Biochemist: The target is a glycosyltransferase from Methylococcaceae, possibly just one domain of it, and the binder is a 118-residue nanobody.

Target sequence: MKIVIVGNASVKTDLSNEINSADLVVRFNIATKNNFNINTGVKTDILCVSNISALGRAIAKYRQLLNLPFIPGLKQVWFPRPASKPAKQVWFKPWSRRKFRQADYSKFIISRNGLVDKEIVYFGDELFKECCLTLGIAADFGMHEPSSGFLALQYILRNFDLTEHQLLMTGFTFSGVDTHPWQKEKEEALRLQKLGMLKLVF

Starting design: QVQLQESGGGLVQAGGSLRLSCAASGTTSPINYMGWYRQAPGKERELVAGIGYGGGTNYADSVKSRFTISRDNAKNTVYLQMNSLKPEDTAVYYCAAVLRVSISDTYWGQGTQVTVSS

How does the nanobody sit?

Structural biologist: Every structure and effect on binding here comes from prediction, with no laboratory measurement behind it. Numbering runs sequentially along each chain, without an antibody scheme. The nanobody covers the target's helical residues L157, R158, R191 and L195, plus the loops around L162 and M197. CDR3 reaches the two arginines, CDR1 and CDR2 meet the loops, and framework residues Y37 and W108 rest against target L195.

Biochemist: T106 in CDR3 hydrogen-bonds to target R191 and lies against L195. Could T106Y give the binder a tighter hold?

Structural biologist: No, the predicted hold is far looser. The variant has no reliable placement, so its contacts can't be read. A tyrosine ring may be too large for the space threonine occupies.

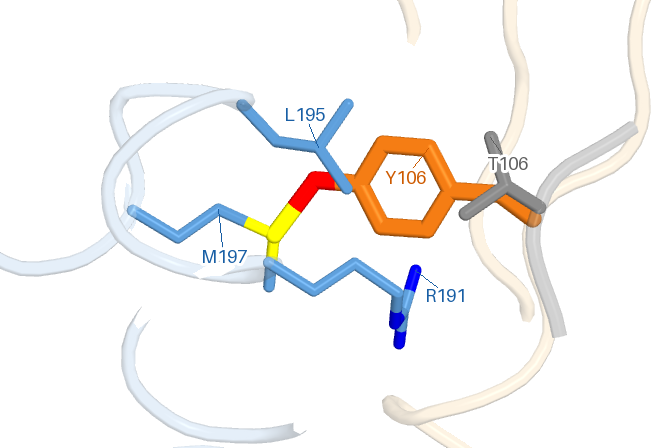
T106Y beside target R191, L195 and M197, with the old side chain gray, the new one orange and target residues blue. Only one of the repeated predictions is pictured each time, with dashes for its possible hydrogen bonds; some don't hold up in repeat predictions, and the text doesn't count them.

Biochemist: Explain what T106G does, removing the side chain that meets target R191 and L195.

Structural biologist: It severely impairs predicted binding, again leaving the pose uncertain. Glycine offers neither a hydroxyl nor a methyl group, so avoiding bulk is apparently not enough. The starting design remains the parent.

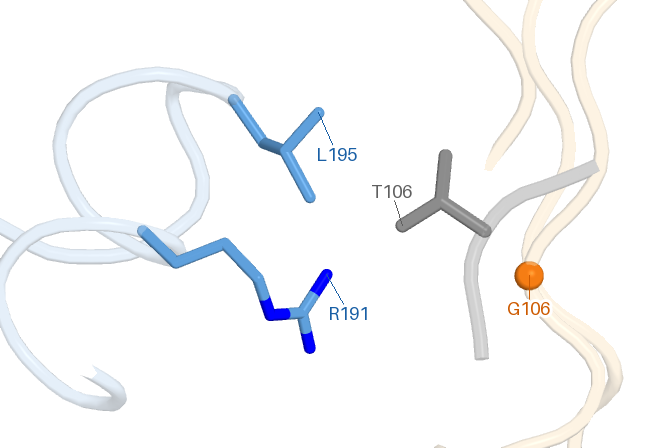
T106G laid onto the earlier design's pose, with target R191 and L195.

Biochemist: N32 in CDR1 hydrogen-bonds to the backbone of target L157 and contacts L162. Would N32L bind less well than the parent?

Structural biologist: No, it is predicted to bind better, and it becomes the parent. The leucine only grazes target L157 and M197, while binder Y33 gains a hydrogen bond to the backbone of target G196. A nonpolar residue may suit these greasy surroundings and let its neighbour settle, making the benefit partly indirect.

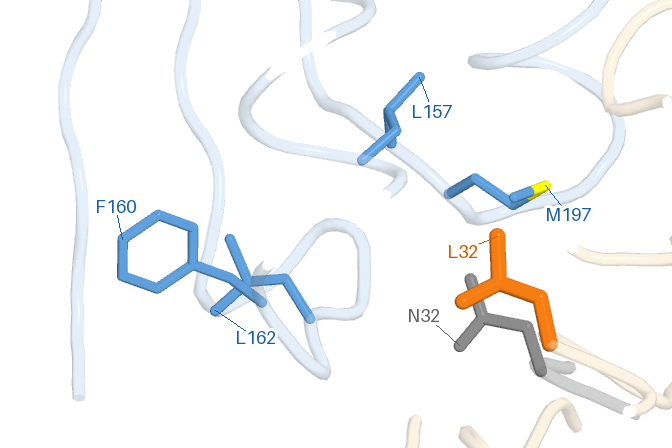
N32L with target L157, F160, L162 and M197.

Biochemist: G55 in CDR2 makes no lasting contact with the target. Is G55Y bad news?

Structural biologist: Yes, predicted binding is weaker. The tyrosine just brushes target T163, and binder Y33 loses its packing against target L195. Perhaps the ring nudges the binder aside while offering little in return.

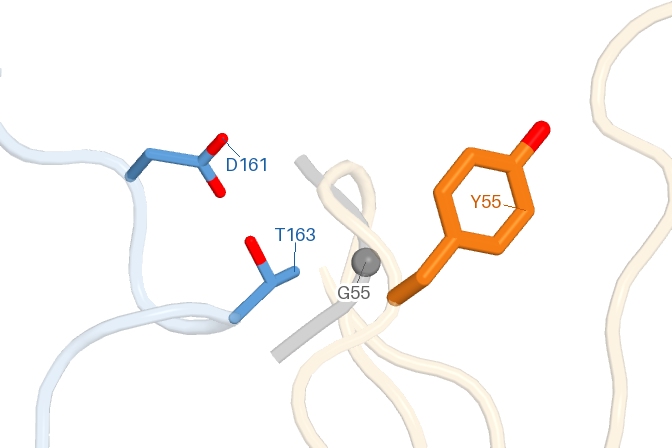
G55Y with target D161 and T163.

Biochemist: R100 in CDR3 hydrogen-bonds to the backbone of target R158. Could R100G tighten the hold?

Structural biologist: No, the modelled hold is looser. Glycine makes only glancing contact with target E130 and R158, and the hydrogen bond is gone. Arginine's reach probably helps tether this loop.

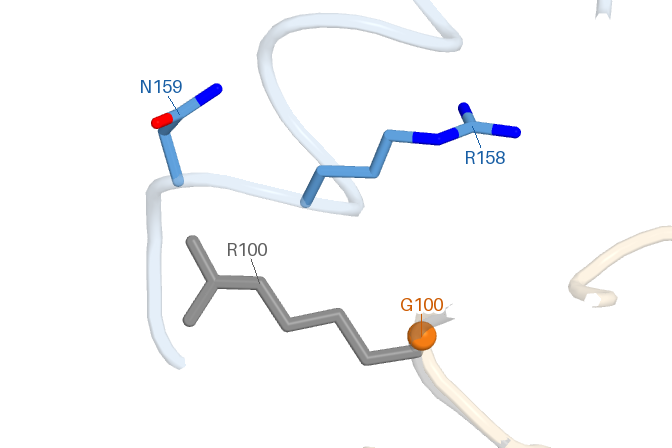
R100G with target R158 and N159.

Biochemist: Explain what G55E does at that CDR2 glycine with no steady partner.

Structural biologist: It leaves predicted binding essentially unchanged. Like tyrosine, glutamate only skims target T163. The position evidently can accept a side chain, and a flexible one may be easier to accommodate than a ring. The parent still carries only N32L.

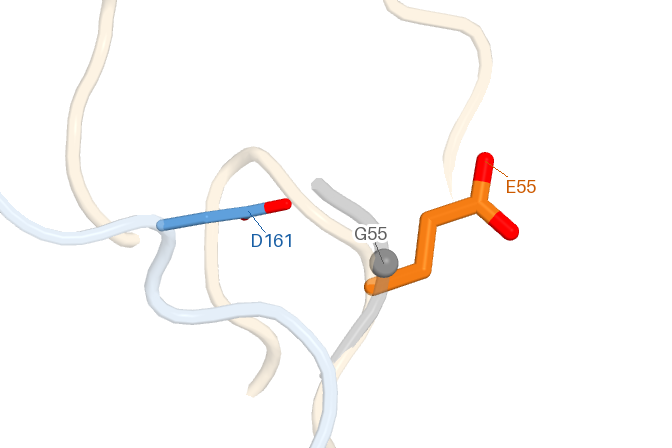
G55E with target D161.

Biochemist: Y33 in CDR1 hydrogen-bonds to the backbone of target L195 and G196, and presses against L195 and M197. Would Y33L bind less well?

Structural biologist: Yes, far less well in the prediction, with no dependable pose. Leucine is hydrophobic but lacks both the flat ring and the hydroxyl, and this variant alone can't tell us which matters more.

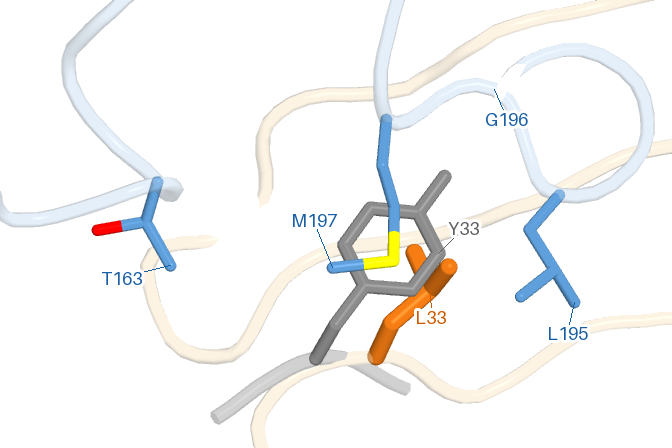
Y33L with target T163, L195, G196 and M197.

Biochemist: D105 in CDR3 has only a marginal contact with target R191. Is D105F bad news?

Structural biologist: Neither good nor bad, as computed. Phenylalanine is just as distant a partner for R191. Swapping a charge for a ring probably matters little because this position hardly engages the target. The parent stays.

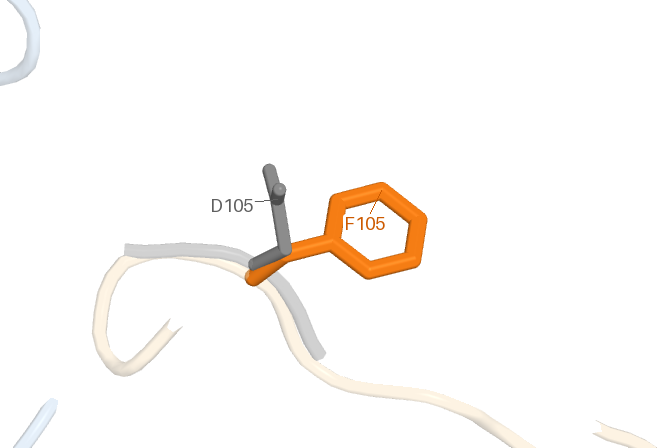
D105F, with no target residue close enough to be drawn.

Biochemist: V98 in CDR3 sits against target M197. Could V98T give a tighter hold?

Structural biologist: No, a looser one is predicted. Threonine still meets M197, but binder Y33 no longer packs against target L195. Valine and threonine have nearly the same shape, so I suspect the hydroxyl is unwelcome in this nonpolar cluster.

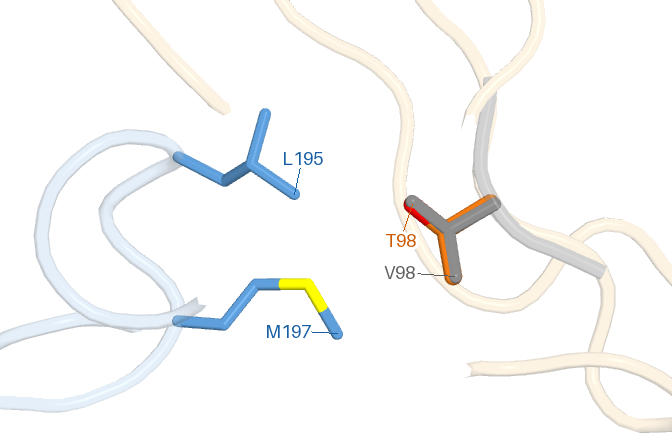
V98T with target L195 and M197.

Biochemist: G52 in CDR2 scarcely reaches target T163. Explain what G52W does.

Structural biologist: It enhances predicted binding, so N32L/G52W is the new parent. The tryptophan lies against target L157, L162 and M197. Binder R100 also gains packing against target R158 and a salt bridge with D161. The broad indole seems to cover a hydrophobic patch that glycine leaves open, and may steady the neighbouring contacts.

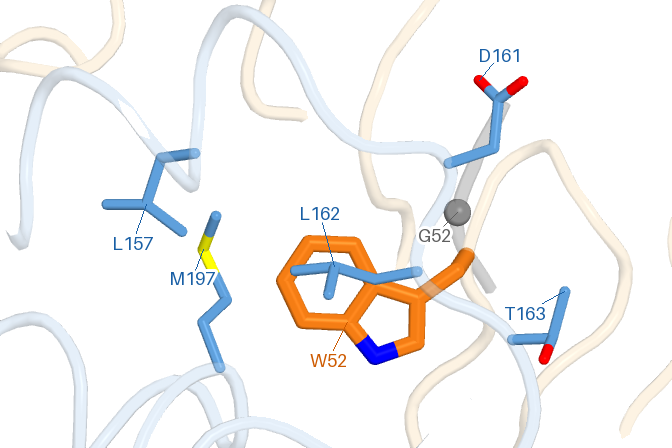
G52W with target L157, D161, L162, T163 and M197.

Biochemist: In this parent, binder T106 still bonds to target R191 and touches L195. Would T106I bind less well?

Structural biologist: Yes, it is expected to bind less well. Isoleucine keeps the contact with L195 but loses the hydrogen bond. Taken with tyrosine and glycine, that suggests the site wants a compact side chain that both packs and accepts a hydrogen bond from the arginine.

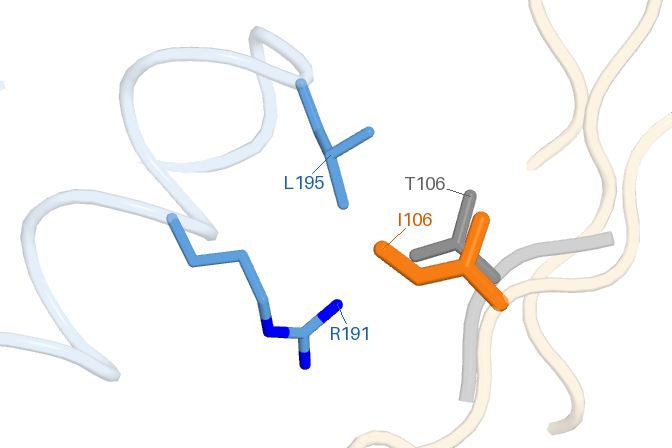
T106I with target R191 and L195.

Biochemist: Binder W52 covers target L157, L162 and M197. Is W52L bad news?

Structural biologist: Yes, very bad news for predicted binding. The leucine leaves that patch and meets target H165, as does binder N58. Binder L32 now packs against target M197, while binder Y33 loses its bond to target G196. I infer that leucine is too small to span the patch and the interface rearranges, so W52 stays.

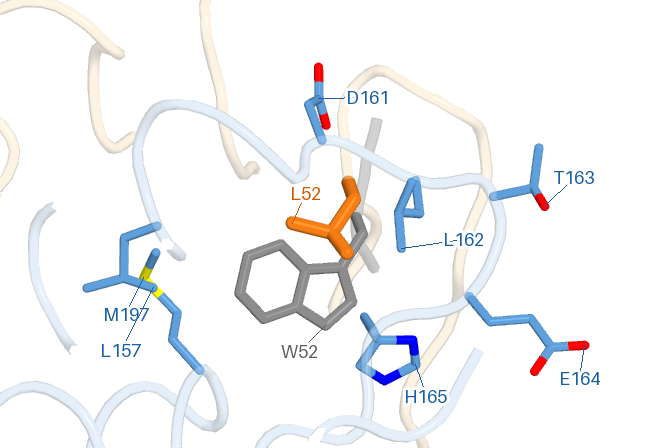
W52L with target L157, D161, L162, T163, E164, H165 and M197.

Biochemist: S29 in CDR1 has no persistent target contact. Could S29F tighten the hold?

Structural biologist: No, the predicted hold stays similar, and the mutation isn't kept. Phenylalanine finds no steady partner either, presumably because the position lies outside the interface.

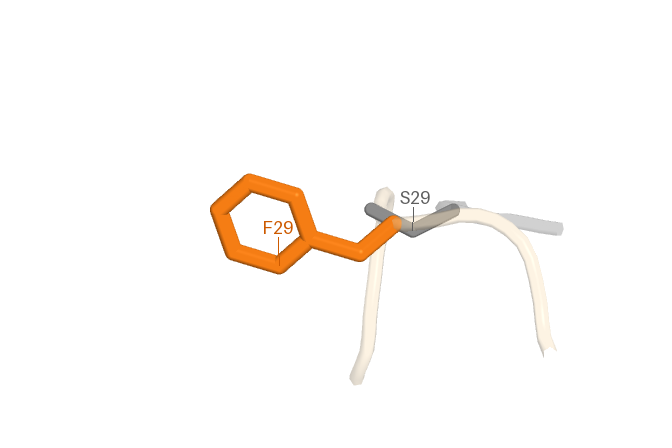
S29F, with no target residue close enough to be drawn.

Biochemist: Binder Y33 now lies against target L195, G196 and M197, and hydrogen-bonds to the backbone of L195 and G196. Explain what Y33F does.

Structural biologist: It leaves computed binding about the same, so the parent keeps tyrosine. Phenylalanine gives up the hydrogen bonds and the L195 contact but still rests on G196 and M197. Set beside Y33L, though that had an earlier parent, this suggests the ring matters more than the hydroxyl. A hydrogen bond can be worth little overall, since forming it means giving up bonds to water.

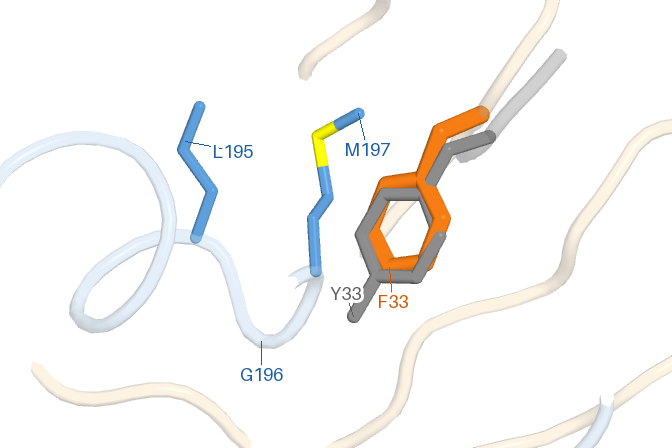
Y33F with target L195, G196 and M197.

Biochemist: Would Y33R, replacing that same tyrosine against target L195, G196 and M197, bind less well than the parent?

Structural biologist: Yes, the prediction is weaker binding. Arginine keeps a hydrogen bond to the L195 backbone and contact with M197. However, binder R100 loses its salt bridge with target D161, and binder T106 its packing against target L195. A flexible, charged side chain probably supports the interface less well than an aromatic ring.

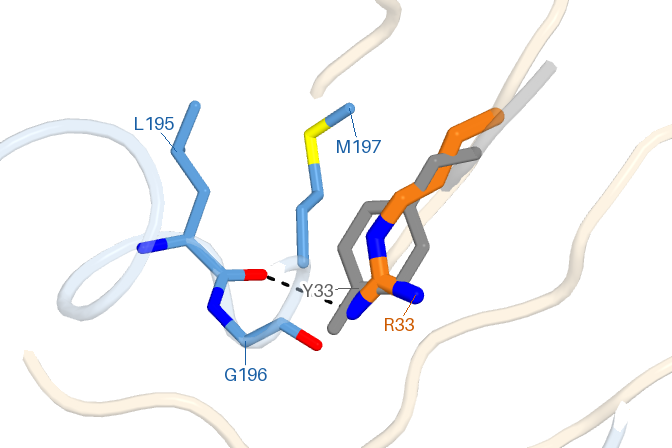
Y33R with target L195, G196 and M197.

Biochemist: Which design comes out best overall?

Structural biologist: N32L/G52W. It is predicted to bind far better than the starting design, and its interface is modelled with confidence.

Final design: QVQLQESGGGLVQAGGSLRLSCAASGTTSPILYMGWYRQAPGKERELVAGIWYGGGTNYADSVKSRFTISRDNAKNTVYLQMNSLKPEDTAVYYCAAVLRVSISDTYWGQGTQVTVSS

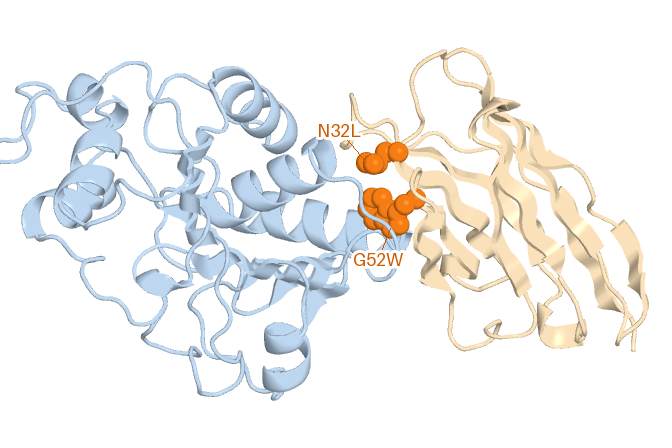
The whole final complex, with the target pale blue, the binder pale orange and the side chains that differ from the start as orange spheres.

Biochemist: So what does this target want from a binder?

Structural biologist: The predictions favor broad coverage of its hydrophobic surface, supported by well-placed polar contacts. That means tryptophan at binder position 52 over target L157, L162 and M197, an aromatic ring at 33 against target G196 and M197, nonpolar valine at 98, and leucine over asparagine at 32. They also favor binder T106, which serves both target R191 and L195, and binder R100, which reaches target R158 and D161.

Binder Y37 and W108 against target L195, N58 at target G196, I103 at target L157, R158 and R191, and S104 at target T134 complete the interface, though no variant probes them. The mutations at binder positions 29 and 105 make little predicted difference. The predictions argue against leucine at 33 or 52, arginine at 33, tyrosine at 55, a hydroxyl at 98, glycine at 100, and either enlarging or stripping the threonine at 106.